The binder covered a surface built largely from loops, with short stretches of strand and helix at their edges, where several acidic side chains lay among aromatic ones. This surface belonged to eukaryotic translation initiation factor 1A from Microsporidia, and the binder was a 77-residue miniprotein that faced it with its second and third helices.

Target sequence: MGGRRRNKQNVDRPLTFADGKETVYGQIVAPLGQGQFTVNCSDSVTRIAKIRGSLYKTVWIGPNDIVLLSLREGNPNRADIELKYMPKEIKILKDNDYIEDTFTSGDPNGVKIDFDQI

Starting binder sequence: SPGGMSPEELIAALREIMANLEMPHSVRYFLRIAIKALEKGDGSVAKALEILRRALRRHPDLPQEVKDALRAVIAAQ

Folding the sequences together gives this model.
Amino acid sequence: MGGRRRNKQNVDRPLTFADGKETVYGQIVAPLGQGQFTVNCSDSVTRIAKIRGSLYKTVWIGPNDIVLLSLREGNPNRADIELKYMPKEIKILKDNDYIEDTFTSGDPNGVKIDFDQI
Amino acid sequence: SPGGMSPEELIAALREIMANLEMPHSVRYFLRIAIKALEKGDGSVAKALEILRRALRRHPDLPQEVKDALRAVIAAQ
């Protein structure tokens, strides 16, 4: 059993979408320590993002998790993690092509699954 | 003659489409993400076109004006 601290997160919350301007989606690559993470974002930018203090004790964030990022004014390479998406939310985002199956571009030989052709 | 628009021409075209046509916020997201990809450079035209093709495939009920405008941008390549 996973050691989740808050496994009763409110799953009835409205799905929050990124607007592509002030917010984007991201996939966690690796922790950097001090609540910071390397994140590959849906606009094809890799950023350093910091988890908000209020989120720190609510959910566990690790590699491959999908998050909503708010972009900081004046520094496009920095972001804050606003929330972690739940599996049902991720499915909706993927079904609508808001996020890719892989957030890394330029995979060797471009091997990626093309759901539009299956 | 050269085949297709430059990244700068593509950005301008996409901004014109967003400014002149009404579309769902979900589609505006795709156009904004395509513009951000174009602004990064480094082969970004192909990435931007793929983003536009996904928007068209996933939103078959878009207004015809929007579909035609996006298809024209894709076809110009």

In each round, one mutation was made to the template, meaning the best design up to that point, and the variant was compared with it. All structures and binding outcomes described here came from computation, and none was measured.

The first round tested Ser26Val in the binder's second helix, where the serine rested against the target's Tyr98. The mutation was predicted to impair binding. The variant could not be placed on the target with confidence, so no contacts were available to explain the result.

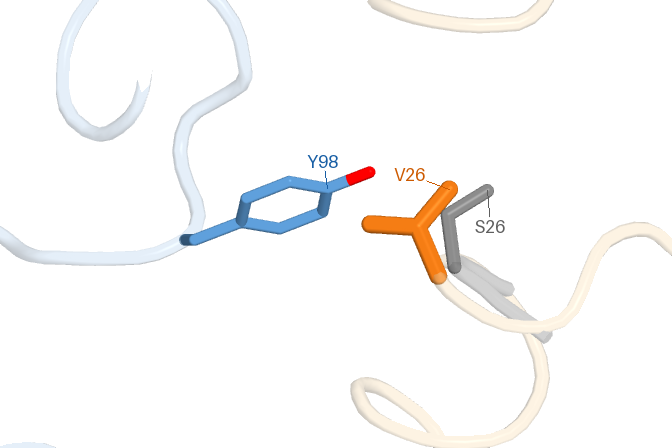
Ser26Val, overlaid on the template's pose beside target Tyr98, with the old side chain in gray, the new one in orange and target residues in blue. Only one of the repeated predictions is pictured each time, with dashes for its possible hydrogen bonds; only those that persist from model to model count as bonds in the text.

Further along that helix, Arg32Tyr replaced an arginine that hydrogen-bonded to the backbone of target Asp19 and lay against Gly20. The calculation disfavored it and gave no reliable bound structure. A rigid aromatic ring may have been unable to reach the backbone as the flexible arginine had.

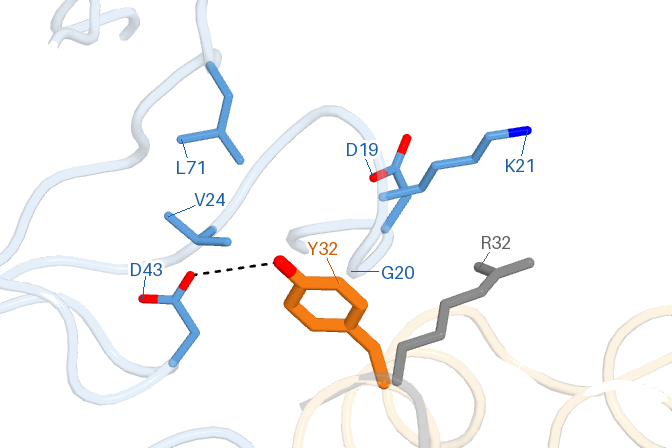
Arg32Tyr with target Asp19, Gly20, Lys21, Val24, Asp43 and Leu71.

In the third helix, Lys47Glu reversed the charge of a residue that formed a salt bridge with target Glu100. This mutation was expected to hurt. The variant's position was uncertain, but turning an attractive pair into two neighboring carboxylates was a plausible cause.

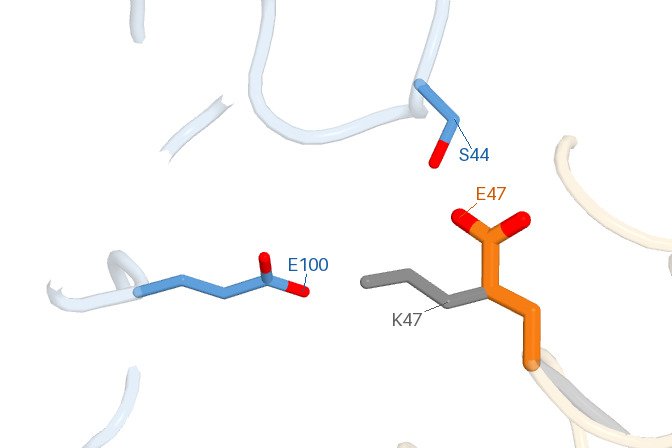
Lys47Glu, overlaid on the template's pose near target Ser44 and Glu100.

Round four, Arg32Val, put a short, branched side chain where arginine had reached target Asp19 and Gly20. Binding was predicted to suffer, and no dependable complex emerged. Valine has no side-chain donor, so loss of the hydrogen bond probably contributed.

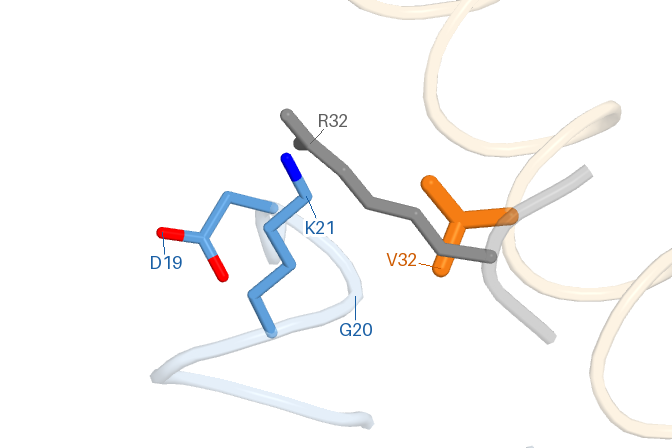
Arg32Val opposite target Asp19, Gly20 and Lys21.

Arg32Lys kept the positive charge facing the same two target residues. It too was disfavored by the calculation, which left its placement unresolved. Taken with tyrosine and valine, this result suggested that the site called for the reach and hydrogen-bonding geometry of arginine's guanidinium group, and that charge alone was insufficient.

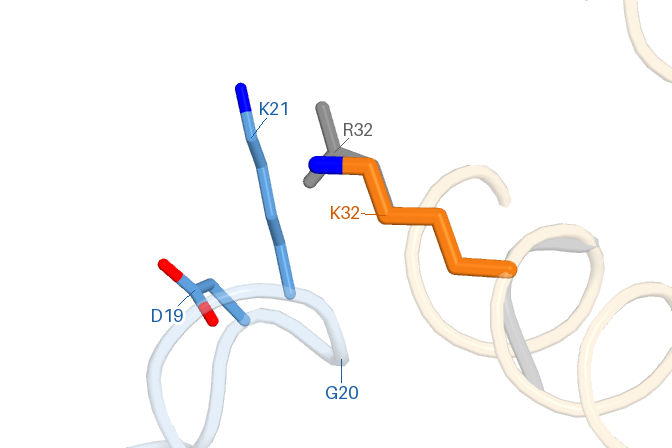
Arg32Lys, overlaid on the template's pose beside target Asp19, Gly20 and Lys21.

Phe30Ser removed a second-helix ring that leaned on target Asp97 and Tyr98. The change was expected to hurt binding, and the modelled interface was unreliable. Serine may simply have been too short to reach that loop of the target.

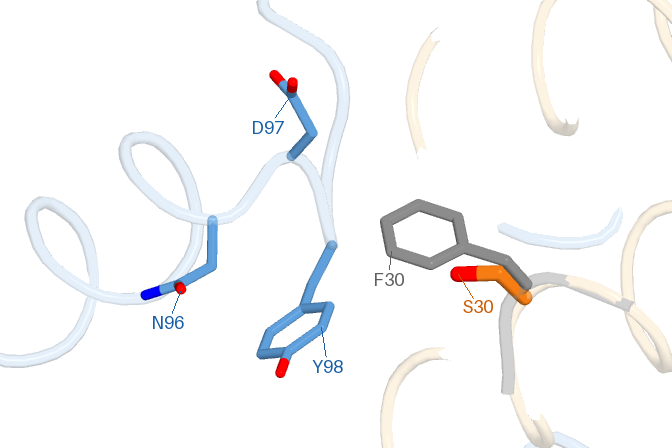
Phe30Ser, overlaid on the template's pose near target Asn96, Asp97 and Tyr98.

One helical turn away, Ile33Asn altered a residue that sat against target Ser42 and Asp43. It was predicted to impair binding. Although no trustworthy structure resulted, a polar amide seemed a poor substitute for isoleucine's branched hydrocarbon surface, and asparagine is also less suited to a helix.

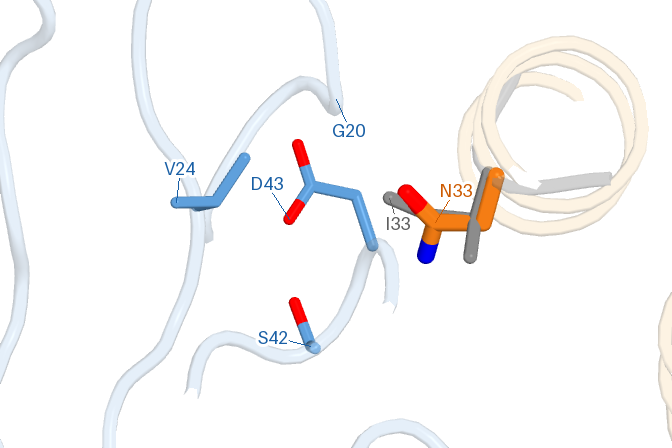
Ile33Asn, overlaid on the template's pose with target Gly20, Val24, Ser42 and Asp43.

Round eight introduced Lys36His at a second-helix position in contact with target Lys21 and Asp43. The calculation disfavored the histidine, so the starting design remained the template. No clear binding mode was found, and a shorter, mostly neutral side chain was perhaps a poorer partner for the aspartate.

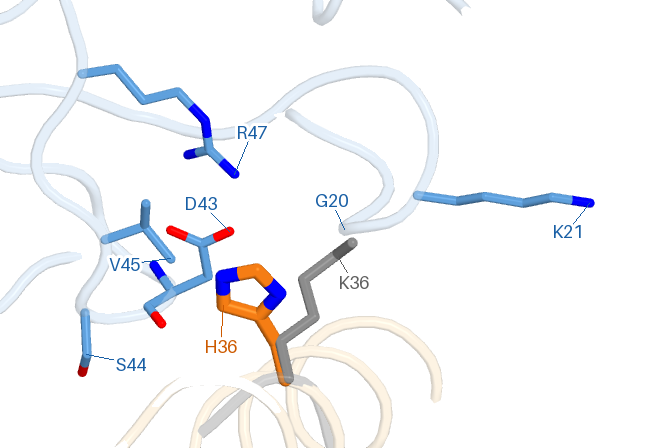
Lys36His, overlaid on the template's pose near target Lys21, Asp43, Val45 and Arg47.

Phe30Lys exchanged the ring lying on target Asp97 and Tyr98 for a long, positively charged chain. This mutation was predicted to improve binding, and the variant became the template. Lys30 lay along Asp97 and hydrogen-bonded to its backbone. Unlike serine, lysine probably preserved the reach of phenylalanine while adding an amine suited to an acidic loop.

The interface also shifted elsewhere. Binder His25 gained a hydrogen bond to target Tyr98, binder Ser26 gained one to the backbone of target Asn96, and binder Lys36 came close to the like charge of target Arg47. Meanwhile, the binder's Lys47 and Arg54 lost their salt bridges to target Glu100. The predicted benefit may therefore have reflected a reseating of the binder as well as the local contact.

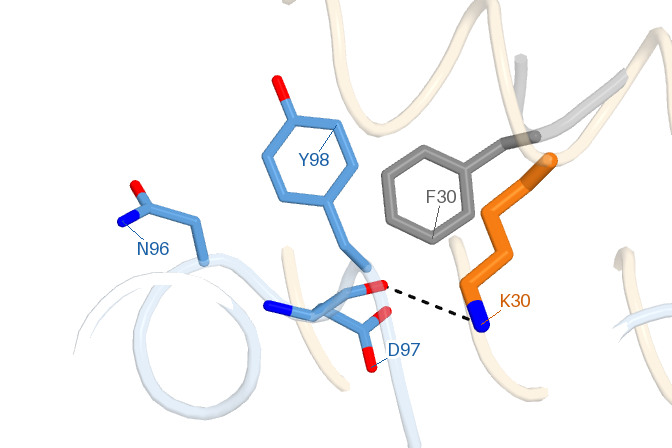
Phe30Lys beside target Asn96, Asp97 and Tyr98.

On the new template, Arg54Pro replaced a third-helix arginine that touched target Asp97 and Glu100 and now formed its salt bridge with Asp97. A large impairment of binding was predicted, with no credible docked arrangement. Proline removed the charge and, lacking a backbone amide hydrogen, probably disturbed the helix too.

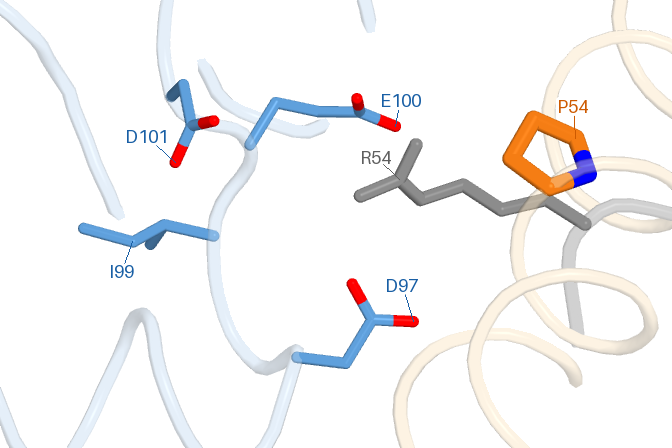
Arg54Pro with target Asp97, Ile99, Glu100 and Asp101.

Tyr29Trp enlarged a second-helix residue that nestled among target Ala18, Asp19, Gly20, Tyr25 and Tyr98 and hydrogen-bonded to Ser42. The calculation strongly disfavored it and could not settle the variant on the target. The indole was likely too bulky for this niche, and it lacked the hydroxyl that had reached the serine.

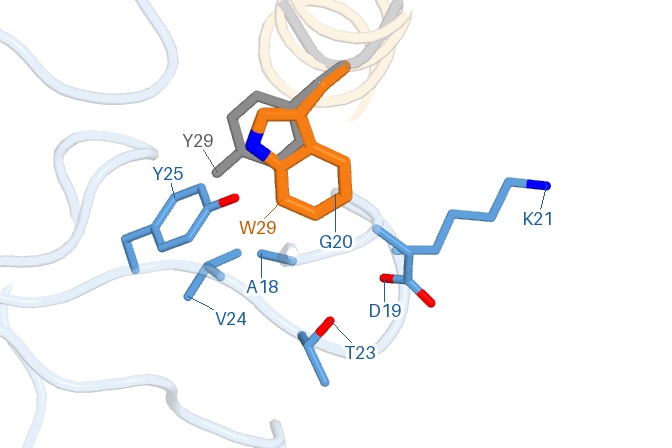
Tyr29Trp, overlaid on the template's pose with target residues including Ala18, Asp19, Gly20 and Tyr25.

Round twelve, Arg54Lys, retained a positive charge next to target Asp97 and Glu100. It was expected to hurt, though less severely than proline had. The bound geometry remained in doubt, but the shorter lysine may have bridged to Asp97 less well than arginine's broad, planar tip.

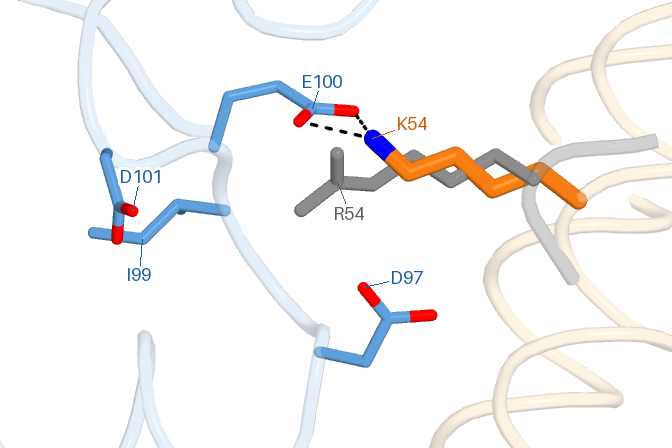
Arg54Lys near target Asp97, Ile99, Glu100 and Asp101.

Lys36Arg changed a residue whose only notable interaction in this template was its proximity to the positively charged target Arg47. The mutation was favored by the calculation and was carried forward with Lys30. Arg36 rested on target Asp43 and formed a salt bridge with it, while remaining near Arg47. The longer side chain apparently reached an acid that the lysine no longer engaged, a reading consistent with the earlier result for the shorter histidine.

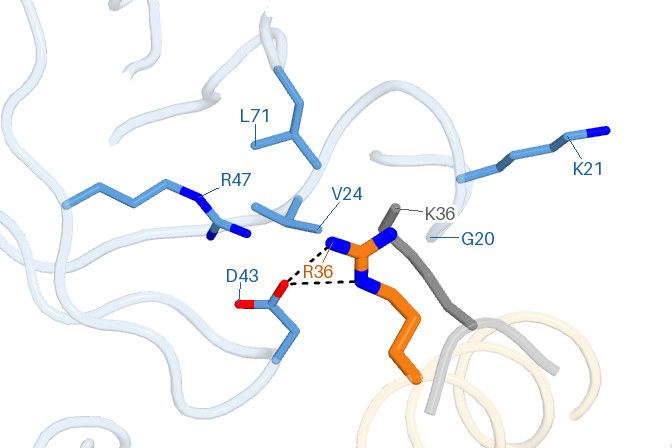
Lys36Arg with target residues including Lys21, Asp43 and Arg47.

Ile33Asn was then tested on this template, in which the isoleucine contacted only target Asp43. Here it was predicted to impair binding greatly, and again the complex was poorly defined. The same direction of effect in two backgrounds suggested that nonpolar packing mattered at this position, even beside a charged target residue.

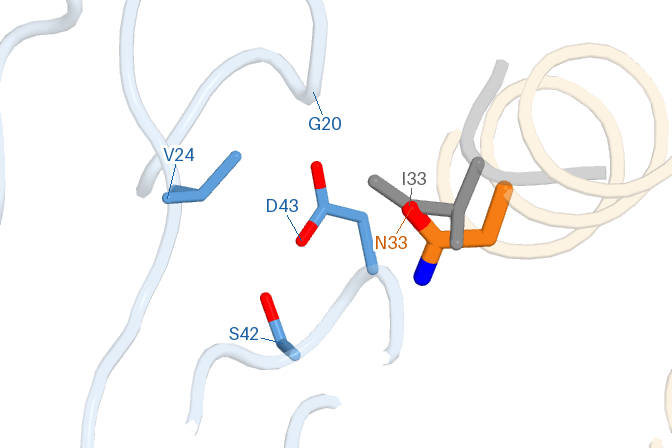
Ile33Asn among target Gly20, Val24, Ser42 and Asp43.

Near the beginning of the second helix, His25Leu replaced a ring that touched target Phe17 and Tyr98 and hydrogen-bonded to the latter. The substitution was expected to hurt considerably. No convincing placement was obtained, but leucine's inability to make that hydrogen bond offered a likely reason, as did the loss of a flat ring between aromatic neighbors.

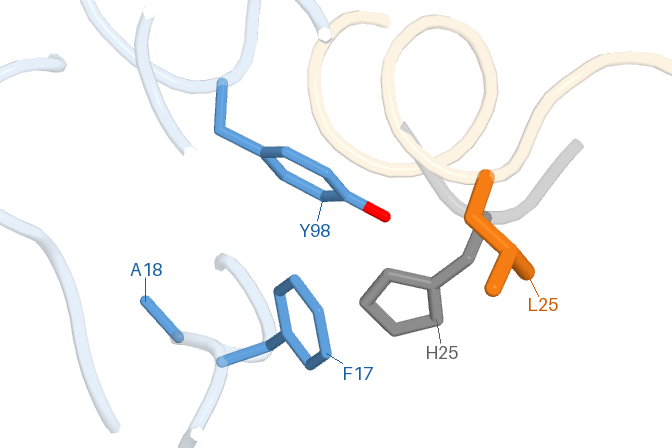
His25Leu beside target Phe17, Ala18 and Tyr98.

Arg58Glu reversed a third-helix charge. The arginine had hydrogen-bonded to the backbone of target Lys94 and lain against Asp97 in a salt bridge. This variant was heavily disfavored by the calculation, and its orientation on the target was undetermined. Glutamate could supply neither polar interaction and was probably repelled by the aspartate.

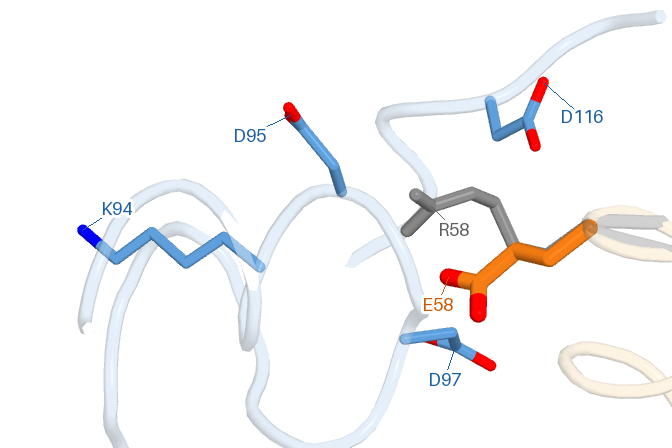
Arg58Glu, overlaid on the template's pose near target Lys94, Asp95, Asp97 and Asp116.

Ser26Ala removed the hydroxyl of a residue that hydrogen-bonded to the backbone of target Asn96, touched Tyr98 and bonded to that tyrosine through its own backbone. Predicted binding was essentially unchanged, and the template kept its serine. Ala26 still touched Tyr98 but made neither hydrogen bond. Elsewhere, binder Arg32 came against target Lys21, and binder His59 gained a hydrogen bond to target Asp97. These gains may have offset the losses, or the serine's bonds may have contributed little.

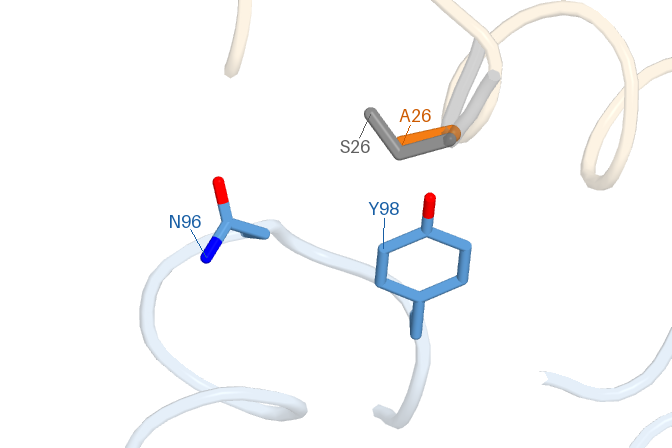
Ser26Ala with target Asn96 and Tyr98.

Round eighteen returned to Ser26Val, with the serine still engaging target Asn96 and Tyr98. This time the mutation was predicted to improve binding greatly, and it entered the template. Val26 gave up the bond to Asn96 but kept both the packing and the backbone hydrogen bond with Tyr98, while binder His59 bonded to target Asp97. Because alanine had also gained the His59 bond, valine's advantage more likely came from fuller contact with the tyrosine and the retained backbone bond.

The same mutation had been disfavored in the first round. The two templates differed only by Phe30Lys and Lys36Arg, so one or both had presumably positioned the helix to accommodate valine, although no variant separated their roles in this effect.

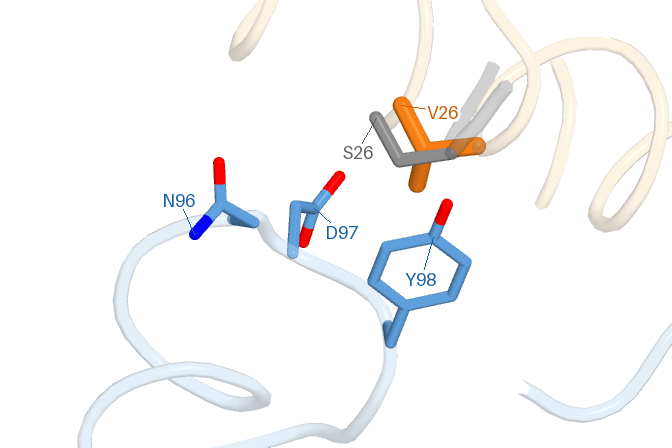
Ser26Val beside target Asn96, Asp97 and Tyr98.

Ile33Lys placed a positive charge where isoleucine lay against target Asp43. The calculation disfavored it by a wide margin and produced no reliable complex. As with asparagine, losing a compact nonpolar contact seemed to be the cost, and any attraction to the aspartate evidently did not repay it.

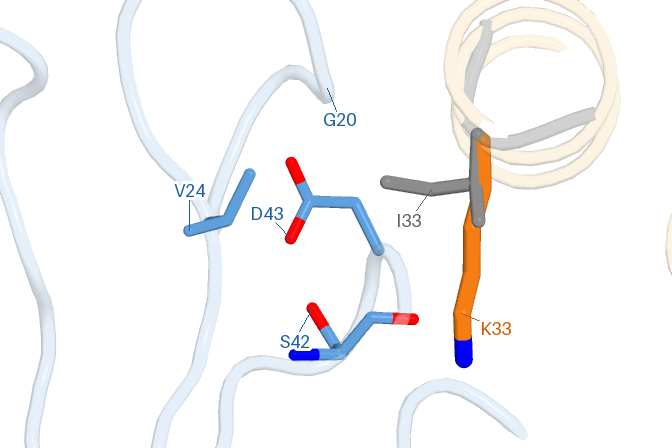
Ile33Lys, overlaid on the template's pose with target Gly20, Val24, Ser42 and Asp43.

The best design of the series was thus the variant from round eighteen, carrying Ser26Val, Phe30Lys and Lys36Arg. It was predicted to bind far better than the starting design, and its interface was modelled with confidence.

Final binder sequence: SPGGMSPEELIAALREIMANLEMPHVVRYKLRIAIRALEKGDGSVAKALEILRRALRRHPDLPQEVKDALRAVIAAQ

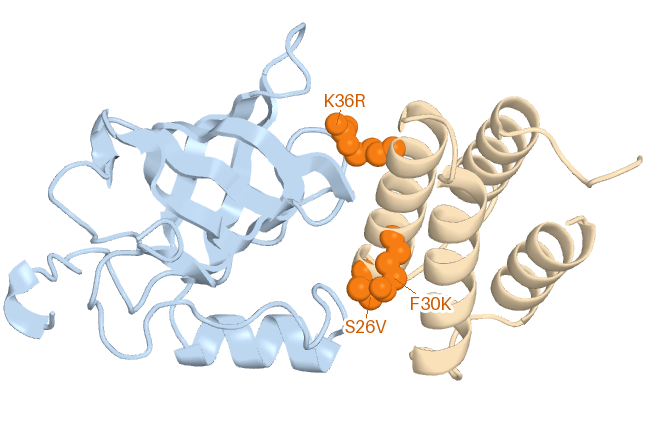
The whole final complex, with the target in pale blue, the binder in pale orange and the side chains that differ from the start as orange spheres.

Overall, the predictions favored a binder that combined closely fitted packing with positive charges directed at two target aspartates. Along the second helix, the target's Tyr98 was best met by a hydrogen-bonding histidine at position 25, a tyrosine at 29 that also reached target Ser42 and, once Lys30 and Arg36 were present, a valine at 26. Arginine was preferred at 32 for the backbone of target Asp19. Target Asp43 took a nonpolar isoleucine at 33 and a salt bridge from arginine at 36. Target Asp97 formed salt bridges with the binder's Lys30, Arg54 and Arg58 in the final model and a hydrogen bond with His59. Binder Lys40 contacted target Ser44 and Val45, but neither it nor His59 was varied.

The predictions argued against acidic residues facing the target's acidic loop, proline at binder position 54, a larger ring at 29, leucine at 25, polar or charged residues at 33, and short side chains at 30 and 36. They did not treat positive residues as interchangeable, since arginine was favored over lysine at 32, 36 and 54. They also indicated that a side chain disfavored in one template could merit another test after the surrounding interface had changed.